# Substitutions in a Nanobody Against a Rhodanese-like Domain-containing Protein

The target was a rhodanese-like domain-containing protein from Candidatus Woesearchaeota archaeon.

Target sequence: MKFITAEELAKSGKNDVLMLDIRDDGKFSASTVPGSINIDVYSDIKQGNYEKVRQKLSVLPKAKEIITICNAGITAQPASLILESMGYRTKVLEDGMIGWNELSLQFRQKDVS

Starting nanobody sequence: QVQLVESGGGLVQAGGSLRLSCAASGRTDGFLMIGWFRQAPGKERDIVAAILVGVEFTYYADSVKGRFTISRDNAKNTVYLQMNSLKPEDTAVYYCNAIGDDESSDDLVESWGQGTQVTVSS

Computed backbone of the complex, before any changes:
């Protein structure tokens, strides 16, 4: 399990990665990393329902590296280990959406007049 | 609240072995993931090995596969890292890490130990 920063992700070629937002639908719909898909396993992880997590995530393609995204980059860590137990290659978005939004804030500060 | 205390670090010659211990105290019944990270001088903290509680899954970084073994003693709330065939590249501060559910928090909570120094001389 490795980490990727928001800056690194923004600069990377995204052809071979799939960005997975593991948060609930409301949080995903409000703000996410552009191009992400959403599979809500947040409550399942907190409850230790790992079999349900495996079932929900089994639909993901094996050919792509999965970038797991949560709010702060903590809950995404067990999600990535579960995915790796299923044979996926993964990275965790460091600091999650908090880190991503900080990068976006830097961009907005340059544009605001 | 969870407290993590590492021990077992030290100076060892290349090819030698060390066993690190991480004693957990406080609320230890909610752990979802427990593991070891390391940080070498001038480098980012990186995962070494982890146990995903409840599914009997262990993870190892490629650089340590076949040399390091993570294990757990539930009765003592202690996690071990057996490090064999040590190389100078394994020199780092080793940190115990745990992720668990804290009933007072909406998110999972991450806890870190203070770290223990491992130095491997050639």
């Amino acid at each position: 399990m490795k980490f990727i920063t928001a800056e690194e992700l923004a600069k990377s070629g995204k052809n071979d990665v799939l960005m997975l937002d593991i948060r609930d639908d409301g949080k995903f719909s409000a703000s996410t990393v552009p191009g992400s898909i959403n599979i809500d396993v947040y409550s399942d992880i907190k409850q230790g329902n790992y079999e349900k997590v495996r079932q929900k995530l089994s639909v993901l393609p094996k050919a792509k590296e999965i970038i797991t995204i949560c709010n702060a980059g903590i809950t995404a860590q067990p999600a990535s280990l579960i995915l790796e137990s299923m044979g996926y290659r993964t990275k965790v978005l460091e600091d999650g959406m908090i880190g991503w939004n900080e990068l976006s804030l830097q961009f907005r500060q340059k544009d605001v007049s | 609240q969870v407290q993590l205390v590492e021990s077992g670090g030290g100076l060892v010659q290349a090819g030698g072995s060390l066993r690190l211990s991480c004693a957990a105290s406080g609320r230890t019944d909610g752990f979802l993931m427990i593991g070891w990270f390391r940080q070498a001088p001038g480098k980012e903290r990186d995962i070494v090995a982890a146990i995903l509680v409840g599914v009997e899954f262990t993870y190892y970084a490629d650089s340590v596969k076949g040399r390091f073994t993570i294990s757990r003693d539930n009765a003592k709330n202690t996690v071990y890292l057996q490090m064999n065939s040590l190389k100078p590249e394994d020199t780092a501060v080793y940190y115990c890490n745990a992720i668990g559910d804290d009933e007072s928090s909406d998110d999972l909570v991450e806890s870190w130990g203070q770290g223990t120094q491992v130095t491997v001389s050639s």

Model-built interfaces were scored to predict how each change affected binding, so both the structures and the outcomes below are computed, not measured. Residues are numbered sequentially along each chain.

## M33Q and E110Q

The first mutant carried two substitutions in the binder. In CDR1, M33 lay against the target's Q77, P78 and L81, and M33Q replaced it with a polar amide. In CDR3, E110 touched I74 and hydrogen-bonded to Q77, and E110Q removed its negative charge. The double mutant's affinity was predicted to rise above that of the starting sequence, and both substitutions were carried forward. In the model, Q33 kept only its contact with L81, whereas Q110 retained both of E110's interactions. A neutral amide may suit Q77 as well as a carboxylate does, but the pair was not separated, so neither change can take the credit.

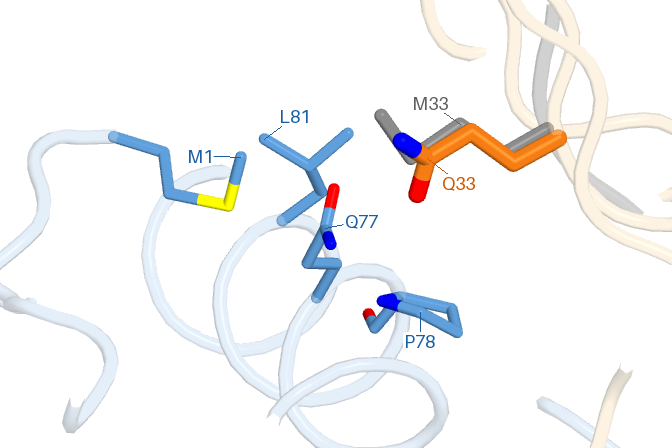
Close-up of M33Q, with the old side chain in gray, the new one in orange and target residues M1, Q77, P78 and L81 in blue. Here and below, any dashes link polar atoms that lie close in one sampled model; the description keeps to bonds found in a majority of the models.

## A50G and L108Q

A50, in CDR2, made only marginal contact with the target's L81, and A50G removed its small side chain. L108, in CDR3, rested against K46 and T75, and L108Q made that position polar. With both introduced, the predicted verdict for binding was a large impairment, and the parent sequence was retained. G50 made no steady contact. Q108 touched I74 and T75 but no longer K46, and the neighbouring D107 lost its hydrogen bond to Y42. Swapping a greasy side chain for a polar one at position 108 probably weakened the packing there, although A50G may have contributed.

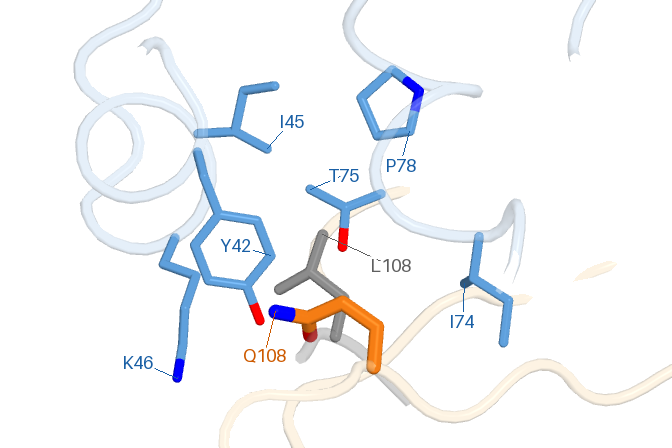
Close-up of L108Q, with target residues Y42, I45, K46, I74, T75 and P78.

## Y59K, I99L and D101Y

Three positions changed in this mutant. The side chain of Y59 in CDR2 hydrogen-bonded to the backbone of the target's M1 and also lay against M1 and L81. In CDR3, I99 contacted I74 and Q77, while D101 formed a salt bridge with K46. In summary, Y59K, I99L and D101Y together were a predicted setback, and a large one, so none was kept. K59 gained a salt bridge with E84 but lost M1, L99 kept the contacts of I99, and Y101 touched K46 without the charge pairing. The new salt bridge evidently did not compensate in the model for what was lost, though the three effects cannot be told apart.

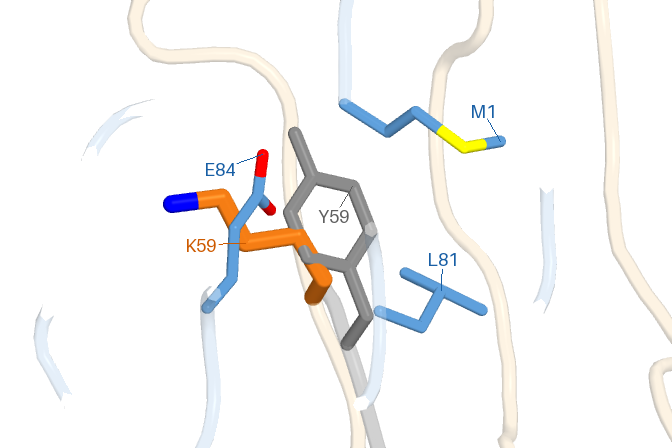
Close-up of Y59K, with target residues M1, L81 and E84.

## V55I and D106N

V55, in CDR2, packed against the target's Y50, and V55I enlarged it slightly. D106, in CDR3, made a hydrogen bond to K46 through its backbone, and D106N neutralized its side chain. The target was predicted to associate with this mutant about as readily as with the parent sequence, which therefore stayed unchanged. I55 kept the contact with Y50, and the backbone hydrogen bond of residue 106 moved from K46 to Y42. Both replacements were close in size to the originals, which probably explains the small net effect.

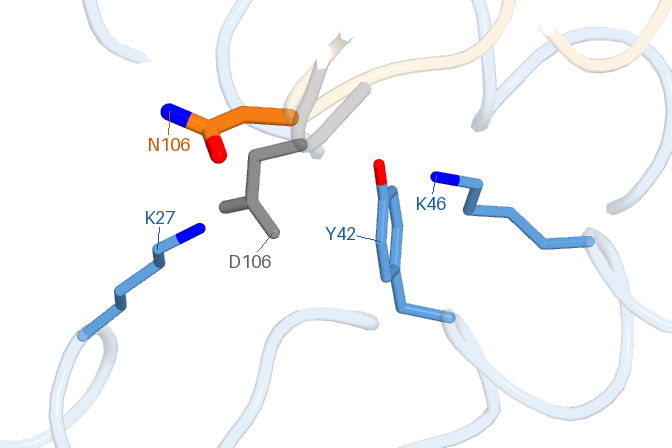
Close-up of D106N, with target residues K27, Y42 and K46.

## L32H

This single substitution fell in CDR1. L32 touched the target's K46 with its side chain and hydrogen-bonded to Y50 through its backbone. The affinity of the L32H mutant was predicted to rise above that of the parent sequence, and H32 was carried forward. The new side chain hydrogen-bonded to the backbone of I45 while still touching K46, although D101 of the binder lost its salt bridge with K46. The likely reason is that histidine is polar and could form a side-chain hydrogen bond that leucine could not.

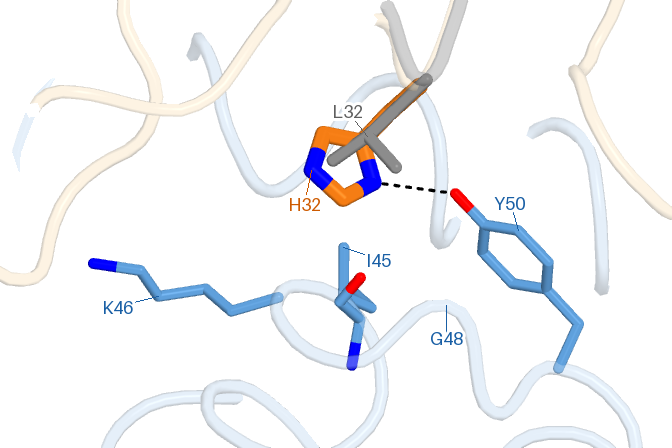
Close-up of L32H, with target residues I45, K46, G48 and Y50.

## D106N, D107E, V109L and Q110V

Four neighbouring CDR3 residues changed at once. D106 now held a salt bridge with the target's K27 and a backbone hydrogen bond to K46, and D107 hydrogen-bonded to Y42 and N71. V109 only grazed I74, whereas Q110 lay firmly against it. If all four substitutions were introduced, the predicted verdict for binding was a large impairment, and none was retained. N106 lost the salt bridge and bonded to Y42 through its backbone, while E107 made only weak contacts. L109 and V110 still met I74, and L108 lost a backbone hydrogen bond to T75. The loss of polar interactions may have contributed, but the fault cannot be assigned to one substitution.

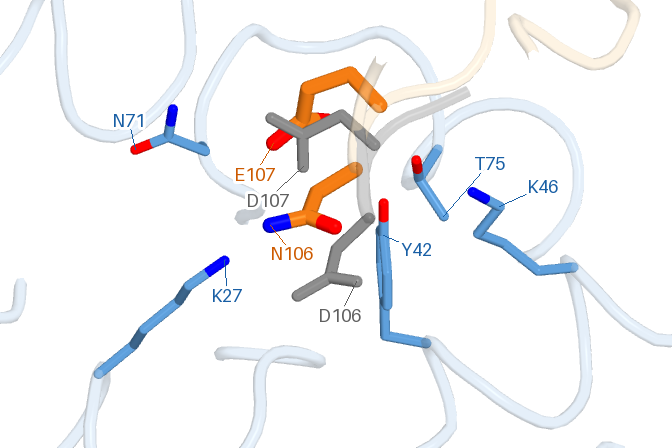
Close-up of D107E and D106N, with target residues K27, Y42, K46, N71 and T75.

## D107A

Here position 107 was tested alone. D107 hydrogen-bonded to the target's Y42 and N71, and D107A cut its side chain back to a methyl group. In summary, D107A was predicted to be a setback, and D107 was kept. A107 made only slight contact with Y42 and K46. L108 again lost its backbone hydrogen bond to T75, while D106 gained one to Y42 and Y59 came into contact with E84. Alanine's side chain cannot form hydrogen bonds, which probably accounts for the weaker prediction in this parent sequence.

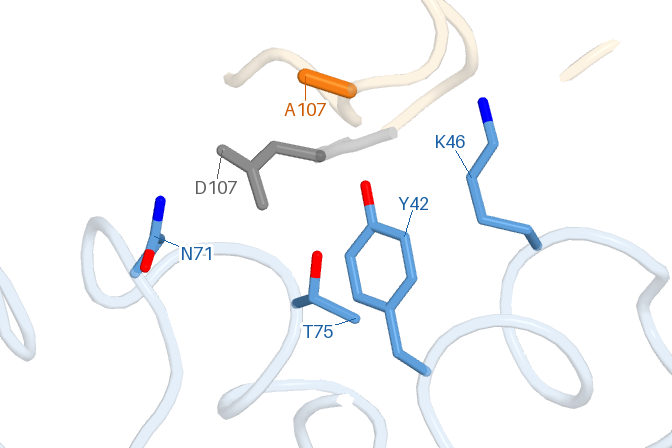
Close-up of D107A, with target residues Y42, K46, N71 and T75.

## G30S, G54K, V55I and F57Y

This mutant changed CDR1 at G30 and CDR2 at three positions. Neither G30 nor G54 had a steady contact with the target. V55 lay against Y50, and F57 against L81 and S85. The target was predicted to associate with the quadruple mutant more readily than with the parent sequence, and all four substitutions were carried forward. K54 now reached G48 and Y50, I55 stayed on Y50, and Y57 kept S85 but not L81. S30 remained without contact, and I99 additionally met P78. The long lysine side chain may have helped by filling space that glycine had left empty, but no mutant isolated it.

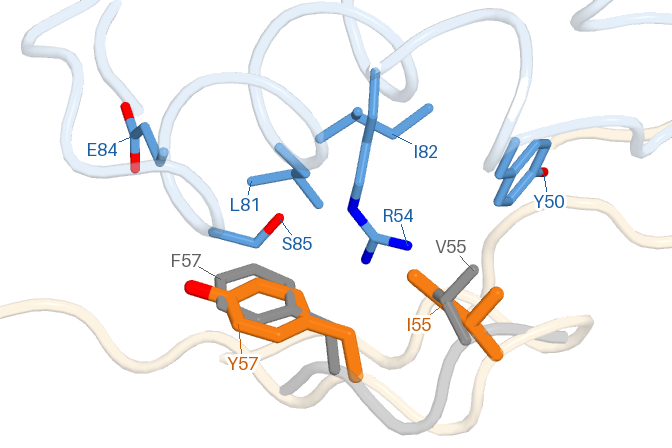
Close-up of F57Y and V55I, with target residues Y50, R54, L81, I82, E84 and S85.

## A50W

The small A50 of CDR2, which had only a marginal contact with the target's L81, was replaced by the largest natural side chain. The affinity of the A50W mutant was predicted to sink far below that of the parent sequence, so A50 was kept. W50 did gain contacts, touching M1, Q77 and L81, so the contact pattern alone does not explain the loss. Tryptophan was probably too bulky for this position.

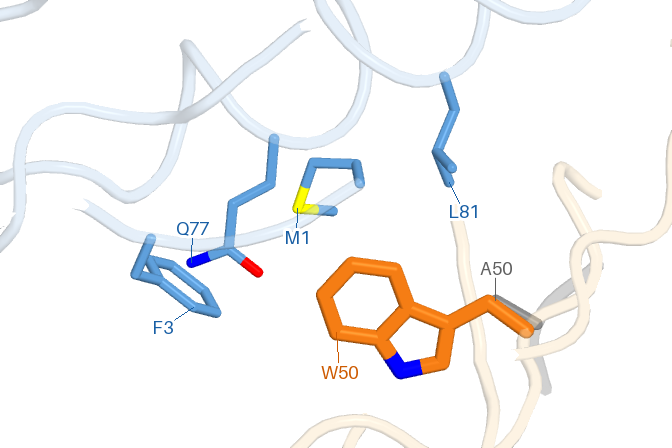
Close-up of A50W, with target residues M1, F3, Q77 and L81.

## H32G and I99W

The side chain of H32 hydrogen-bonded to the backbone of the target's I45 and to Y50, and it also touched K46. I99, in CDR3, lay against I74, Q77 and P78. With H32G and I99W introduced together, the predicted verdict for binding was a large impairment, and neither was retained. G32 made no steady contact. W99 hydrogen-bonded to Q77 and touched P78 and L81, but it left I74. Nearby, Q33 shifted from L81 to Y50 and P78, F37 lost F3, and L52 lost P78. Glycine has no side chain to replace histidine's interactions, which probably cost binding, while the share due to I99W remains unknown.

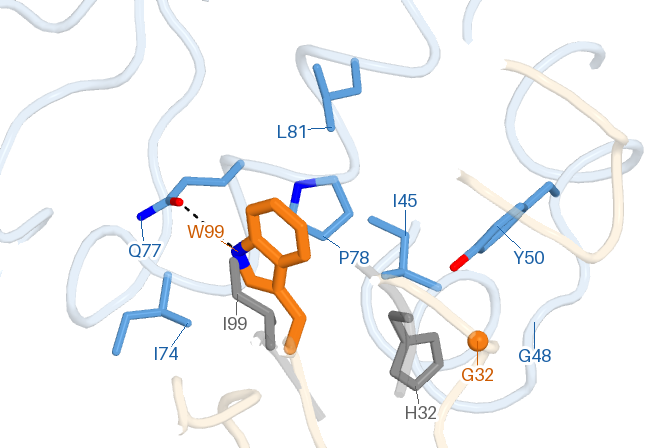
Close-up of I99W and H32G, with target residues I45, G48, Y50, I74, Q77, P78 and L81.

## D101F, D102S and S105R

All three substitutions lay in CDR3, near the target's K46. D101 approached that lysine only loosely, while D102 and S105 each hydrogen-bonded to it through the backbone. In summary, the D101F, D102S and S105R combination was predicted to be a setback, and the parent sequence stood. F101 and S102 had no steady contact, and R105 only skimmed K46. L108 gained contact with K46, but D107 lost its hydrogen bond to N71. The contacts show a looser CDR3 without identifying which substitution was responsible.

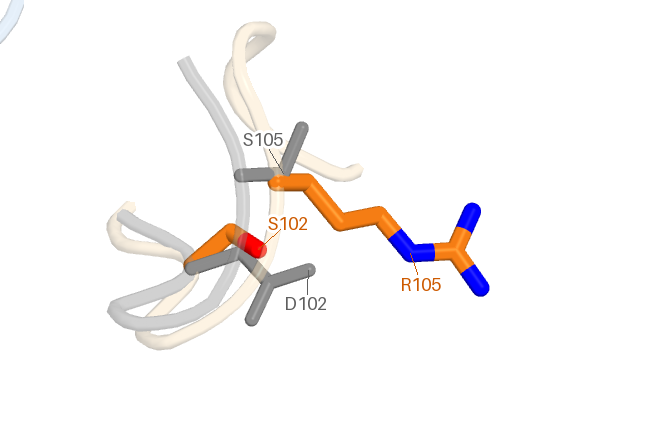
Close-up of S105R and D102S, with no target residue close enough to be drawn.

## H32D, Q33F and I55G

This mutant altered two CDR1 residues and one in CDR2. H32 held its hydrogen bonds to I45 and Y50 and its contact with K46, Q33 lay against L81, and I55 lay against Y50. The target was predicted to associate with the triple mutant far less readily than with the parent sequence, and all three substitutions were dropped. The modelling gave no reliable placement of this binder on the target, so there are no new contacts to interpret. The cause therefore remains open.

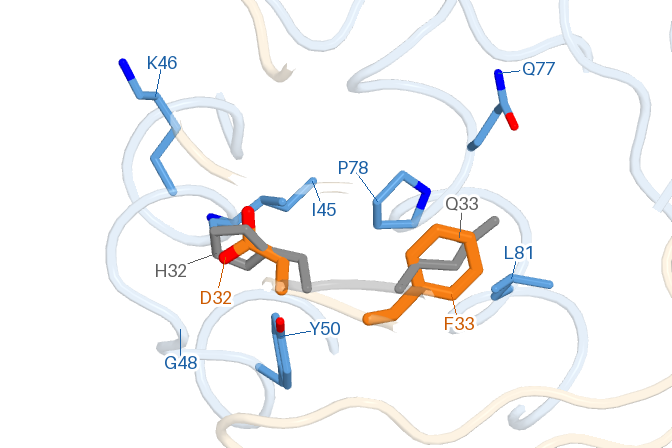
Close-up of H32D and Q33F, with target residues I45, K46, G48, Y50, Q77, P78 and L81.

## K54R, S105R and D107E

K54, in CDR2, touched the target's G48 and Y50. In CDR3, S105 made a backbone hydrogen bond to K46, and D107 hydrogen-bonded to Y42 and N71. The affinity of the K54R, S105R and D107E mutant was predicted to stay about level with that of the parent sequence, which was kept. R54 preserved both contacts, and R105 preserved the backbone hydrogen bond. E107 still touched Y42 and N71 but without hydrogen bonds, while I47 gained F3 and Y57 gained L81 and E84. Two of the three substitutions, K54R and D107E, conserved charge, which probably helps to explain the modest effect.

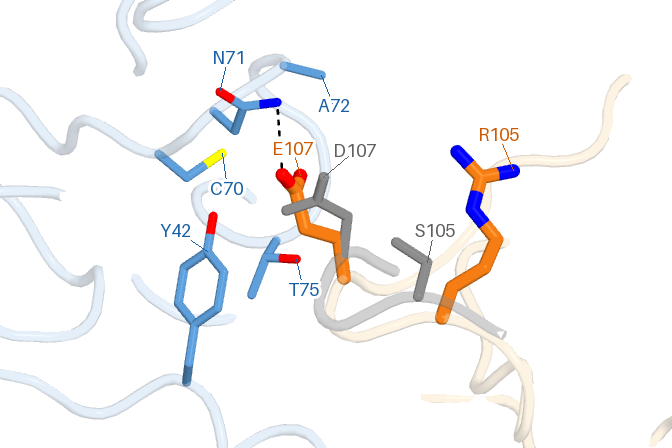
Close-up of D107E and S105R, with target residues Y42, C70, N71, A72 and T75.

## L52F, Y57W and D101E

In CDR2, L52 sat against the target's Y50, P78, L81 and I82, and Y57 against S85. In CDR3, D101 lay loosely near K46. If L52F, Y57W and D101E were introduced, the predicted verdict for binding was impairment, and none was carried forward. All three new residues kept the contacts of the old ones. Around them, Q33 lost L81 and K54 lost G48, although Y59 gained a hydrogen bond to E84. The larger aromatic rings may have disturbed their neighbours, but the contacts do not settle the matter.

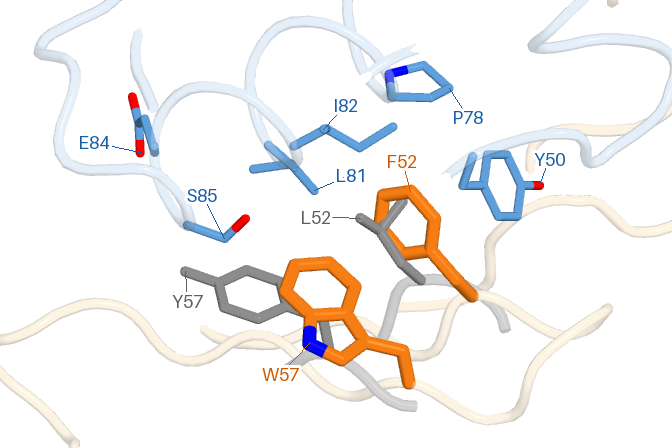
Close-up of L52F and Y57W, with target residues Y50, P78, L81, I82, E84 and S85.

## Y59I, D106I and V109N

Y59 still hydrogen-bonded through its side chain to the backbone of the target's M1 and touched M1 and L81. D106 formed a salt bridge with K27 and touched Y42, despite lying near the like-charged D24, and V109 had a marginal contact with I74. In summary, Y59I, D106I and V109N were together predicted to be a large setback, and the parent sequence was retained. I59 kept only L81, I106 touched N71 instead, and N109 changed little. D107 turned from Y42 and N71 to A72 and I74. Isoleucine can neither hydrogen-bond through its side chain nor pair with a charge, so its use at positions 59 and 106 probably cost binding, in unknown proportion.

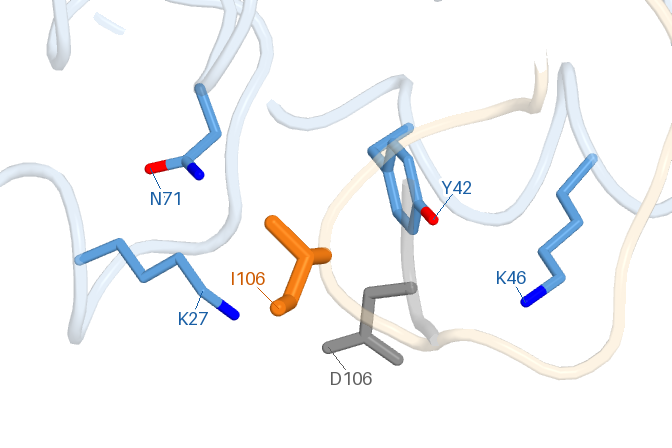
Close-up of D106I, with target residues K27, Y42, K46 and N71.

## Y57K

Y57 of CDR2, which lay against the target's S85, was changed alone. The target was predicted to associate with the Y57K mutant far less readily than with the parent sequence, and Y57 was kept. K57 lost S85 and came close to the target's R54. Elsewhere, I99 lost P78 and D107 lost its hydrogen bond to N71, while Q110 gained one to Q77. Repulsion between the two positive charges, together with the loss of the aromatic ring, is the likely reason.

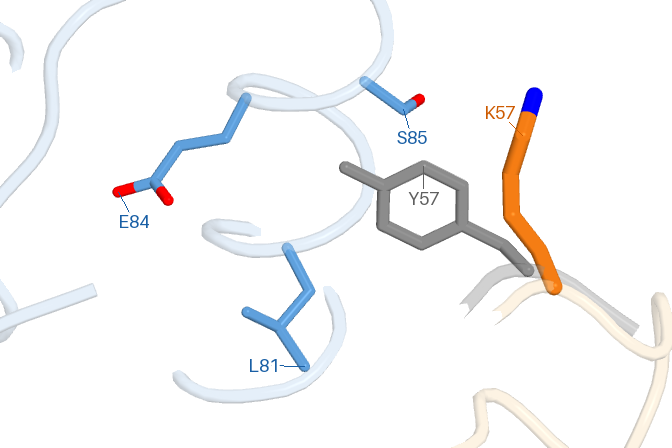
Close-up of Y57K, with target residues L81, E84 and S85.

## H32K, D106E and V109P

H32 kept its interactions with the target's I45, K46 and Y50, D106 its salt bridge with K27 and contact with Y42, and V109 its slight contact with I74. The affinity of the H32K, D106E and V109P mutant was predicted to sink far below that of the parent sequence, and all three were discarded. K32 hydrogen-bonded through its side chain to the backbone of K46 and through its own backbone to Y50. E106 made only faint contacts, and P109 remained marginal. Placing a lysine against the target's K46 probably added repulsion, but the other two substitutions may also have mattered.

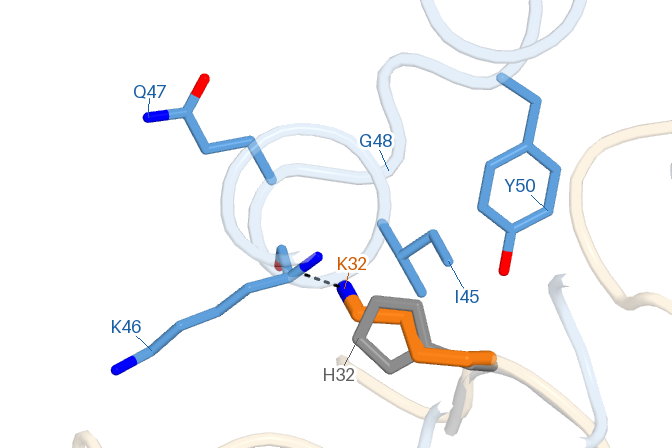
Close-up of H32K, with target residues I45, K46, Q47, G48 and Y50.

## F31I, D101F and D107A

F31, in CDR1, had no steady contact with the target. In CDR3, D101 lay loosely near K46, and D107 hydrogen-bonded to Y42 and N71. With F31I, D101F and D107A introduced, the predicted verdict for binding was improvement, and all three were carried forward. I31 remained without contact, F101 now packed against K46, and A107 made only slight contacts. H32 added a hydrogen bond to the backbone of K46, K54 gained one to the backbone of G48, and I47 reached F3. D102 and S105 lost their backbone hydrogen bonds to K46. The contact between F101 and K46 may have helped, but the combination does not prove it.

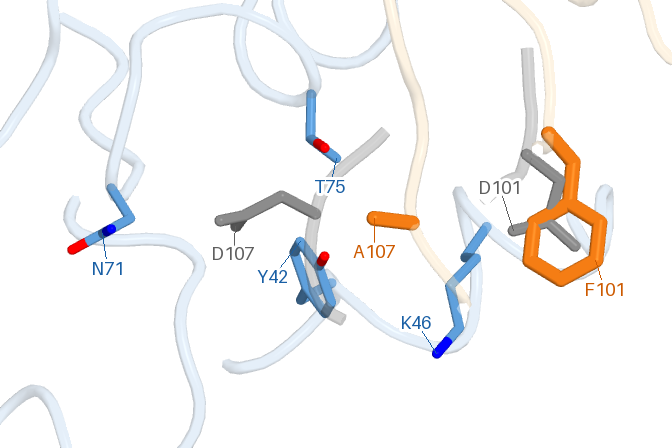
Close-up of D107A and D101F, with target residues Y42, K46, N71 and T75.

## The Resulting Sequence

The F31I, D101F and D107A mutant was the best design overall, with predicted binding far better than that of the starting nanobody.

Final sequence: QVQLVESGGGLVQAGGSLRLSCAASGRTDSIHQIGWFRQAPGKERDIVAAILVKIEYTYYADSVKGRFTISRDNAKNTVYLQMNSLKPEDTAVYYCNAIGFDESSDALVQSWGQGTQVTVSS

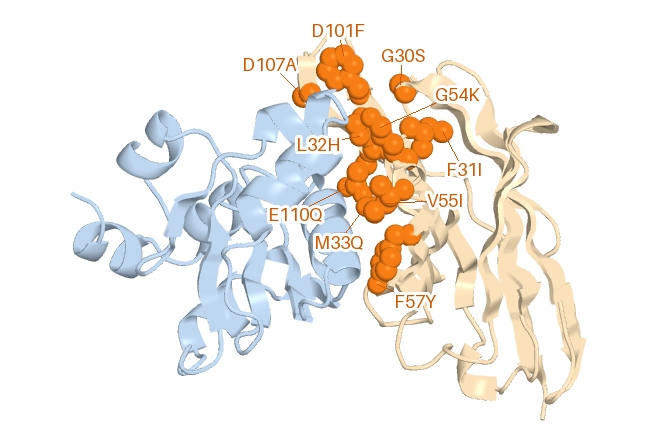
The whole final complex, with the target in pale blue, the binder in pale orange and the side chains that differ from the start as orange spheres.

## What This Target Wants from a Binder

The predictions favored a binder that met the target's I74, Q77, P78 and L81 with a mostly nonpolar surface and reached K46, G48 and Y50 with polar side chains. Position 32 favored histidine: it outperformed leucine when tested alone, and mutants with glycine, aspartate or lysine there all fared far worse, though always alongside other substitutions. Position 50 needed to stay small, since tryptophan alone was strongly unfavorable.

In the rest of CDR2, leucine at 52 and tyrosine at 59 were the safest choices, because every mutant that replaced them was predicted to be weaker. Position 57 suited an uncharged aromatic residue of moderate size. Lysine there was clearly harmful, and tryptophan appeared only in a weaker combination. Position 54 accepted a long, positively charged side chain, either lysine or arginine.

In CDR3, isoleucine at 99 and leucine at 108 supplied nonpolar contacts, and their replacements appeared only in much weaker combinations. Glutamine at 110 accompanied an improvement, while valine appeared in a much weaker group. Aspartate at 106 tolerated asparagine in one pairing, but isoleucine and glutamate occurred only in poor combinations.

Positions 101 and 107 depended on context. Phenylalanine at 101 appeared in both a weaker and a stronger mutant, and alanine at 107 was unfavorable alone but part of the final improvement. Overall, the predictions advise against excess bulk at position 50, positive charge at position 57 and judging a substitution by its number of contacts alone.